# Reshaping a minibinder for a YbaB/EbfC protein

Our starting design is a 79-residue helical minibinder that rests its first and third helices against a YbaB/EbfC family DNA-binding protein from Mycolicibacterium. Every structure and outcome here comes from computational prediction, with nothing measured at the bench.

Target sequence: MVEKSTRSAGGGIAVVTTERGLPVRMKIDGRELDRDAADLAREILLLCRVSATRQQVARRRGLEGGEMDSSLADRLGLASEAELETAEAALYGDSELLPDTWFKQP

Starting binder: SKKGKKALIKPLIEILERLLEKVKNDPEAQKEIKAEIKALKKYLKEIENEDDDDDNAKFNSPVTRAISLIVSVKQKYNQ

Predicted structure:
Amino acid sequence: MVEKSTRSAGGGIAVVTTERGLPVRMKIDGRELDRDAADLAREILLLCRVSATRQQVARRRGLEGGEMDSSLADRLGLASEAELETAEAALYGDSELLPDTWFKQP
Amino acid sequence: SKKGKKALIKPLIEILERLLEKVKNDPEAQKEIKAEIKALKKYLKEIENEDDDDDNAKFNSPVTRAISLIVSVKQKYNQ
Repeated sequence: MVEKSTRSAGGGIAVVTTERGLPVRMKIDGRELDRDAADLAREILLLCRVSATRQQVARRRGLEGGEMDSSLADRLGLASEAELETAEAALYGDSELLPDTWFKQP
Repeated sequence: SKKGKKALIKPLIEILERLLEKVKNDPEAQKEIKAEIKALKKYLKEIENEDDDDDNAKFNSPVTRAISLIVSVKQKYNQ
């Protein structure tokens, strides 16, 4: 069972996901339900992506034992440090980007 | 609140309806998405009859199920 939750910036939304980002558990504080609904839905999907990316980067780091061997991690399709930075910026920063691979078709 | 719950479910339905176009060649995914849309529309109707005191756990389950399907489909089609 995955123990760690990923929380929104205000702490009112928490998700626990598989490494693929599939939600196993979710808590949405009642105050969050008064927000703009499209923004709330987008934030939940971003939380799932950040959760997945964090878990994948953690596995990448564990495979390397503190030394980068990106060949093995790349063959496993694990997220990179750069992908994690992008996902966290979308969730916590001033970015309005959504990860296109999860949600939107340009 | 009931208003907020309904407001969140509607965008999820819209996302699922858009995903149907992307899975035209996958009858099994189409079946799953259509079933989920129907379940969410039924839940919208049930919300009308709920007391405001209802446990958020009942609300979280339909949301979690919908999000799980959206993520699963997007991953399958590398979206």

On binder helix 1, Leu8 and Pro11 meet a target helix at Ala37, Leu40 and Ala41. Binder helix 3 covers the target's loop residues Leu22 and Pro23 and reaches its helical Leu33, Ile44 and Leu45. The binder's Asn60 and Gln75 hydrogen-bond to the target backbone at Met26 and Arg20, respectively.

Each mutant is made from, and compared with, the best binder so far: the baseline.

## 1. Leu8Ile

Leu8 lies against target Leu40 and Ala41. With isoleucine there, the design ranks worse and has no reliable pose. The two side chains are equally large, so branching closer to the backbone may spoil the fit.

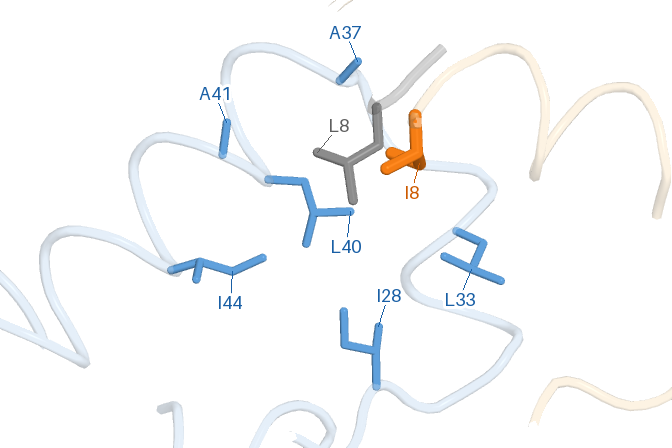
Leu8Ile near target Leu40, Ala41 and Ile44, with the old side chain gray, the new one orange and target residues blue. Only one of the repeated predictions is pictured each time, with dashes for its possible hydrogen bonds; the text counts only contacts that most of the models share.

## 2. Val71Phe

Val71, on helix 3, touches target Leu22 and Trp102. Predicted binding is weaker with phenylalanine, and the binder's placement becomes uncertain. The ring may be too bulky beside the target loop.

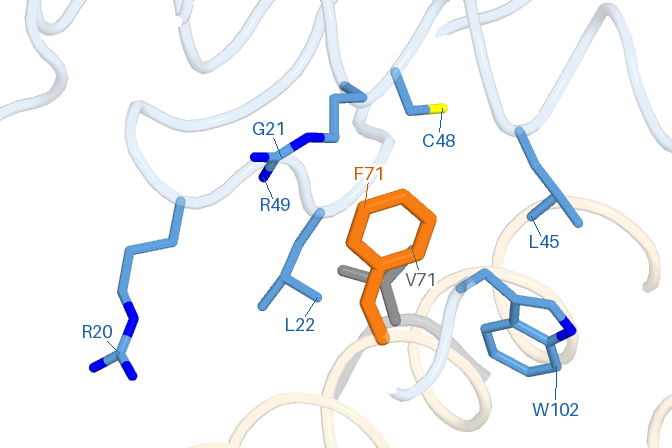
Val71Phe among target Gly21, Leu22, Leu45 and Trp102.

## 3. Gly4Met, Ala7Met, Ser68Met, Gln75Asp

Gly4 and Ala7 graze target Leu33 and Ala37, Ser68 meets target Pro23, and Gln75 bonds to the target's Arg20 backbone. This mutant ranks worse, without a dependable pose. The methionines may crowd the interface, or aspartate may fail to replace glutamine's hydrogen bond.

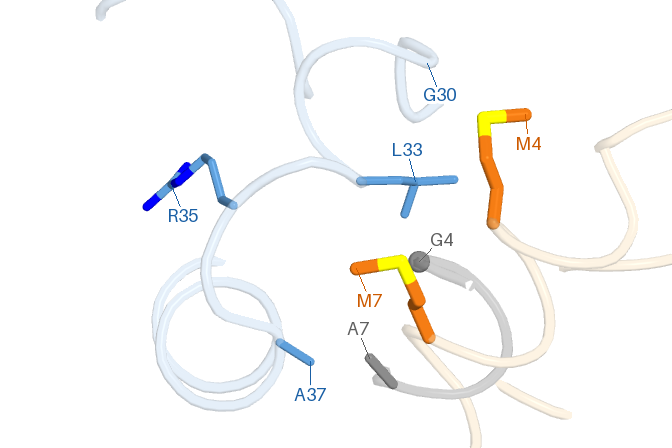
Ala7Met and Gly4Met near target Leu33 and Ala37.

## 4. Pro11Glu

Pro11 sits within helix 1, against target Ala37. Glutamate makes predicted binding much stronger, and this mutant becomes the baseline.

Glu11 touches both Ala37 and Ala38 on the target, with no salt bridge evident. Proline lacks the backbone NH that a regular helix needs, so replacing it with a good helix former plausibly helps helix 1 settle. The negative charge may also suit the start of the target helix.

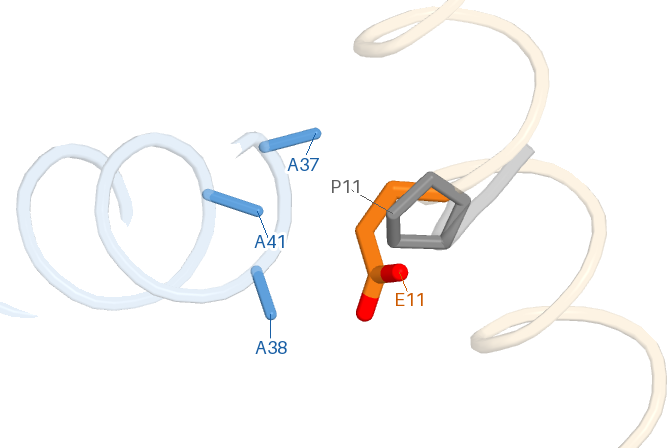
Pro11Glu beside target Ala37, Ala38 and Ala41.

## 5. Asn56His, Thr64Ile, Ile67Val, Gln75Asn

All four lie on helix 3. Asn56 skims target Ile28 and Gly30, Thr64 meets target Pro23, and Ile67 contacts target Pro23, Met26, Ile44 and Leu45. Gln75 bonds to the target's Arg20 backbone. The combination ranks better, and all four join Glu11 in the baseline.

Ile64 spans target Pro23, Arg25 and Met26, while the smaller Val67 keeps only Pro23 and Ile44. Asn75 preserves the hydrogen bond, His56 stays peripheral, and binder Val71 gains target Gly21. Broader nonpolar coverage of the target strand may explain the gain, though no mutation can be credited alone.

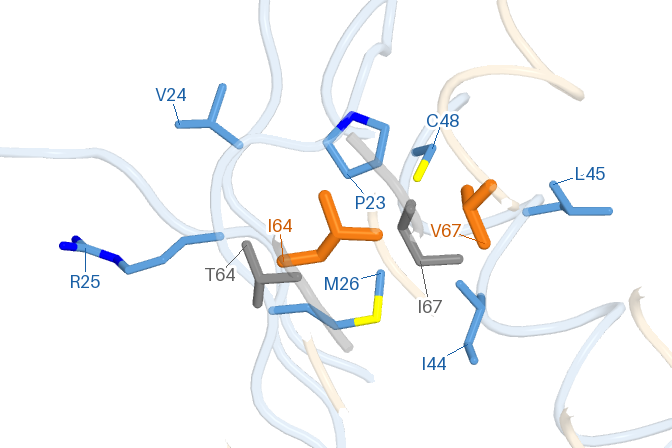
Ile67Val and Thr64Ile with target Pro23, Arg25, Met26 and Ile44.

## 6. Ala7Phe, Leu8Ala, Glu11Thr, Val71Ile

In this baseline, Ala7 brushes target Ala37, Leu8 contacts target Leu40, Ala41 and Ile44, and Glu11 covers target Ala37, Ala38 and Ala41. Val71 rests on target Gly21 and Leu22. Predicted binding is far weaker, and no trustworthy pose emerges. Losing leucine's hydrophobic bulk is one likely contributor.

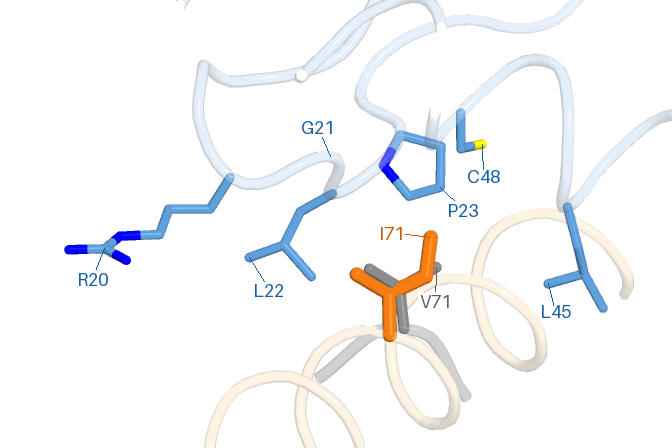
Val71Ile beside target Gly21, Leu22 and Pro23.

## 7. Leu8Phe, Glu11Ile, Ser68Val, Tyr77Ala

Leu8 and Glu11 face the target helix, Ser68 touches target Pro23, and Tyr77 has no lasting partner. The mutant ranks far worse.

Phe8 keeps leucine's partners, Ile11 loses target Ala41, and Val68 adds target Leu22. These modest shifts hardly explain the drop. The beta-branched isoleucine and valine may suit their helices poorly.

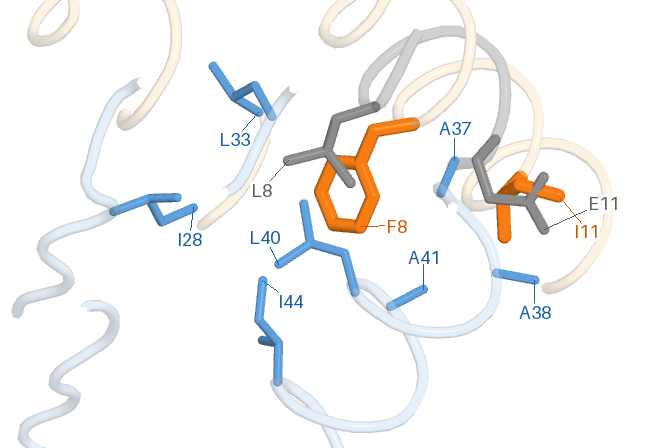
Leu8Phe and Glu11Ile facing target Ala37, Ala38, Leu40 and Ile44.

## 8. Leu8Phe, Glu11Thr, Ile15Val, His56Leu

Leu8 and Glu11 share target Ala41, Ile15 grazes target Ala41 and Leu45, and His56 skims target Ile28, Gly30 and Leu33. Together, the mutations weaken predicted binding.

Phe8 and Leu56 retain the old contacts, but Thr11 reaches only target Ala37, Val15 has no stable partner, and binder Lys5 loses target Leu33. Helix 1 seems to sit less snugly.

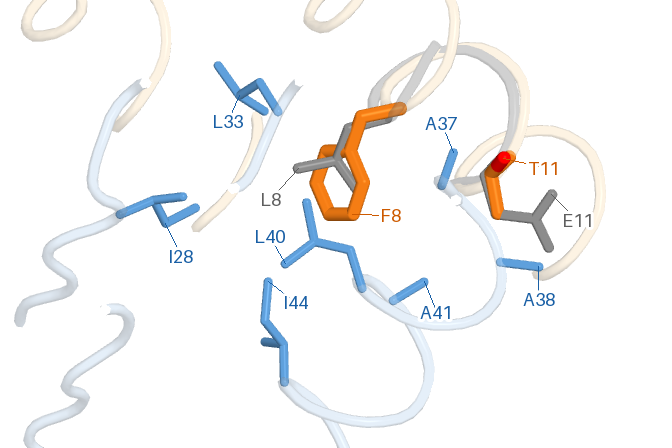
Leu8Phe and Glu11Thr near target Leu33, Ala37, Leu40 and Ala41.

## 9. Gln79Asn

Gln79 ends the binder and makes no consistent target contact. The ranking is about the same, so the baseline stays. Asn79 is equally unengaged, which probably explains the indifference.

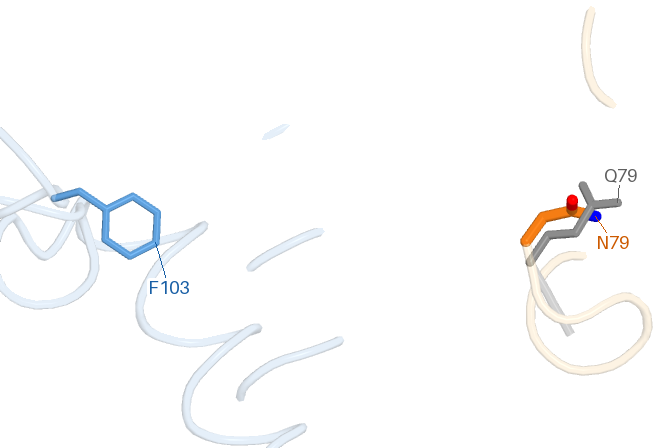
Gln79Asn with target Phe103.

## 10. Glu11Ile, Val67Glu, Ser72Arg, Asn78Gly

Glu11 covers the target's alanine patch, Val67 meets target Pro23 and Ile44, Ser72 brushes target Leu22, and Asn78 has no regular partner. Predicted binding is much weaker, leaving the pose unresolved. Putting a charge against nonpolar surface at position 67 is a likely cost, though the other mutations may contribute.

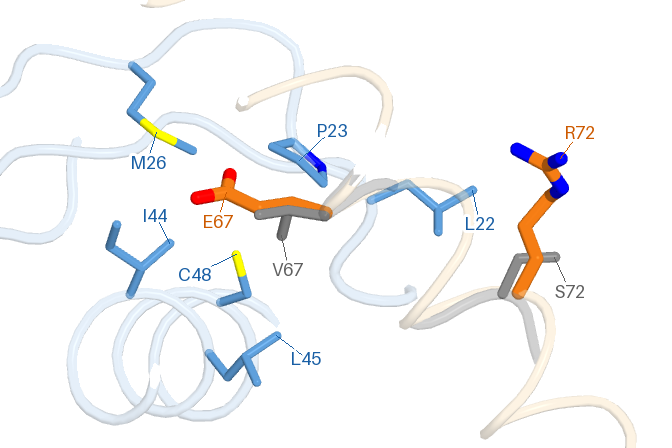
Val67Glu and Ser72Arg, overlaid on the baseline pose, near target Leu22, Pro23 and Ile44.

## 11. Gly4Ser, Val63His, Val67Ile, Ile70Lys

Gly4 lightly touches target Leu33. Val63 rests on target Met26, Val67 on Pro23 and Ile44, and Ile70 on Leu45. This set ranks far worse and cannot be placed reliably. Earlier baselines accommodate Ile67, so suspicion falls more on the polar His63 and charged Lys70 replacing hydrophobic contacts.

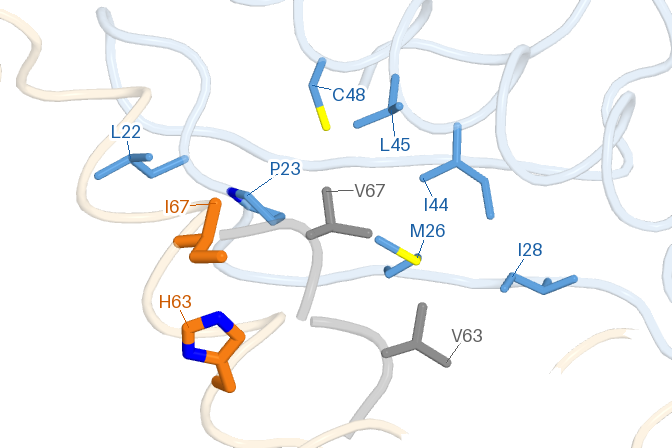
Val67Ile and Val63His, overlaid on the baseline pose, near target Pro23, Met26 and Ile44.

## 12. Gly4Val, Lys5Ile, Val67Trp, Ser68Tyr

Gly4 grazes target Leu33, and Lys5 leans on it. Val67 and Ser68 both meet target Pro23, with Val67 also reaching Ile44. The result is far weaker predicted binding and no convincing pose. Two large aromatics may simply not fit over the target loop.

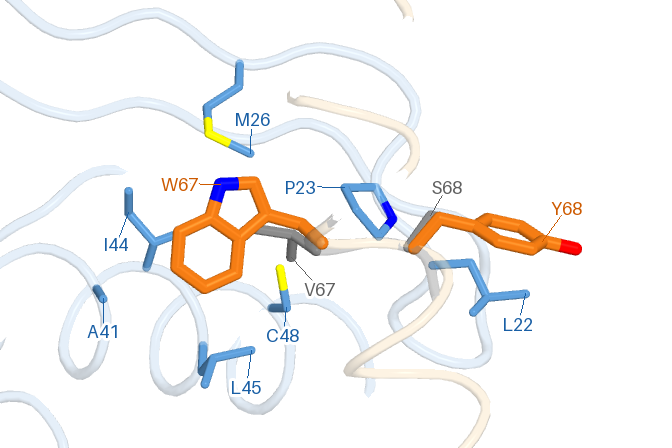
Val67Trp and Ser68Tyr around target Leu22, Pro23 and Ile44.

## 13. Ser68Ala

Ser68 sits against target Pro23. Alanine leaves predicted binding essentially unchanged and is not carried forward. It keeps the same contact, suggesting that the serine hydroxyl is dispensable.

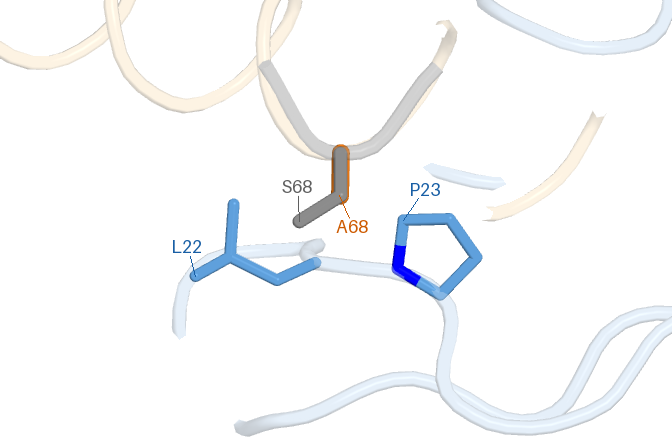
Ser68Ala next to target Leu22 and Pro23.

## 14. Glu14Ser

Glu14, on helix 1, has no persistent target contact. The mutant ranks about level with the baseline, which stands. Ser14 finds no partner either, so this charge appears unimportant to the interface.

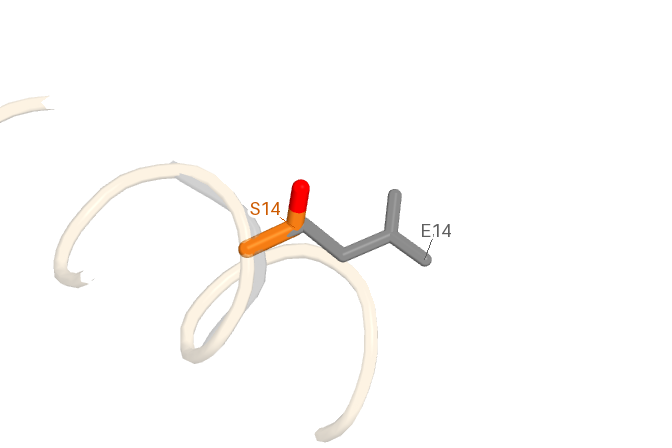
Glu14Ser, with no target residue close enough to draw.

## 15. Leu8Tyr, Ile70Lys, Val71Ile, Tyr77Lys

Leu8 contacts target Leu40, Ala41 and Ile44, Ile70 meets target Leu45, and Val71 touches target Gly21 and Leu22. Tyr77 is unengaged. The mutant ranks far worse, and its pose is uncertain. Tyrosine may be too large and polar for position 8, and lysine seems a poor partner for the target's leucine, but neither is tested alone.

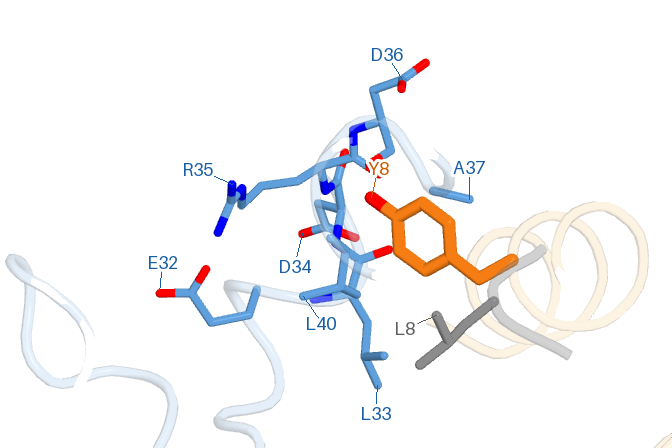
Leu8Tyr, overlaid on the baseline pose, near target Leu33, Ala37 and Leu40.

## 16. Ser68Ala, Lys76Arg, Asn78Gly, Gln79Asn

Of these four residues, only Ser68 steadily touches the target, at Pro23. Predicted binding holds about even, and the baseline is kept. Ala68 maintains that contact, while Asn79 gains a hydrogen bond to target Trp102. A bond from a flexible tail may be worth little.

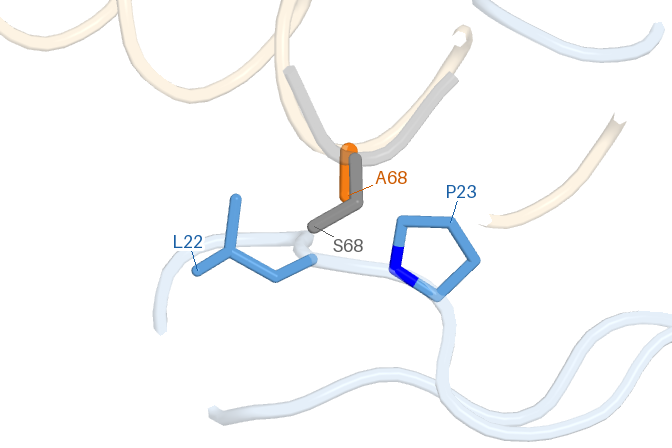
Ser68Ala alongside target Leu22 and Pro23.

## 17. Ile15Glu

Ile15 only brushes target Ala41 and Leu45. With glutamate, the ranking scarcely moves, and the mutation is not retained. Glu15 makes no lasting contact, so the original light touch probably adds little.

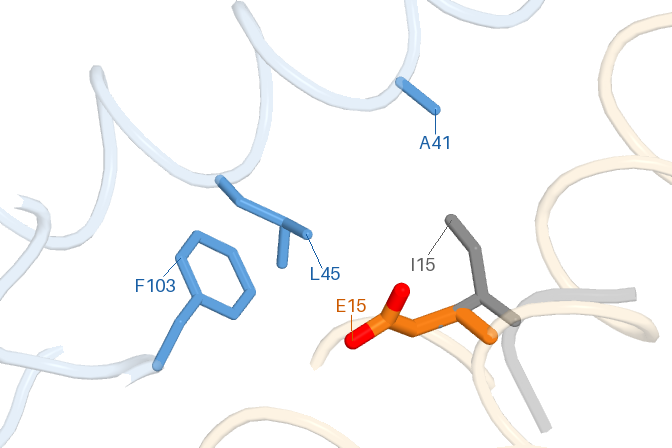
Ile15Glu with target Ala41, Leu45 and Phe103.

## The final design

The best design overall is mutant 5, carrying Pro11Glu, Asn56His, Thr64Ile, Ile67Val and Gln75Asn. It ranks far better than the start, and its interface is confidently predicted.

Final binder: SKKGKKALIKELIEILERLLEKVKNDPEAQKEIKAEIKALKKYLKEIENEDDDDDHAKFNSPVIRAVSLIVSVKNKYNQ

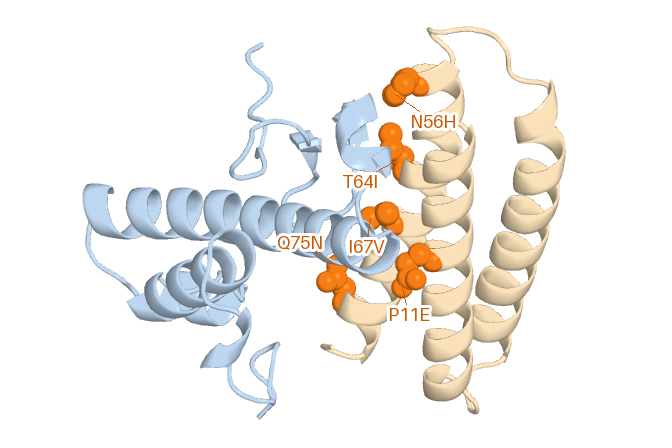
The final complex, with the target pale blue, the binder pale orange and side chains that differ from the start as orange spheres.

## What this target wants

On binder helix 1, the predictions favor leucine at position 8 against target Leu40, Ala41 and Ile44, and glutamate over proline at 11, the clearest single gain. Binder Lys5, along with Phe59 from helix 3, covers target Leu33.

Along helix 3, they favor valine or isoleucine at 63, 64, 67, 70 and 71, facing target Leu22, Pro23, Met26, Ile44 and Leu45. A small serine or alanine suits position 68, and amide side chains at 60 and 75 supply hydrogen bonds to the target backbone. Binder positions 14, 15, 76, 78 and 79 tolerate the substitutions tried.

The predictions disfavor isoleucine at 8 and phenylalanine at 71. Less directly, since the evidence comes from combined mutations, they also argue against charges at 67 or 70, beta-branched residues at 11, and aromatic rings at 8, 63, 67 or 68.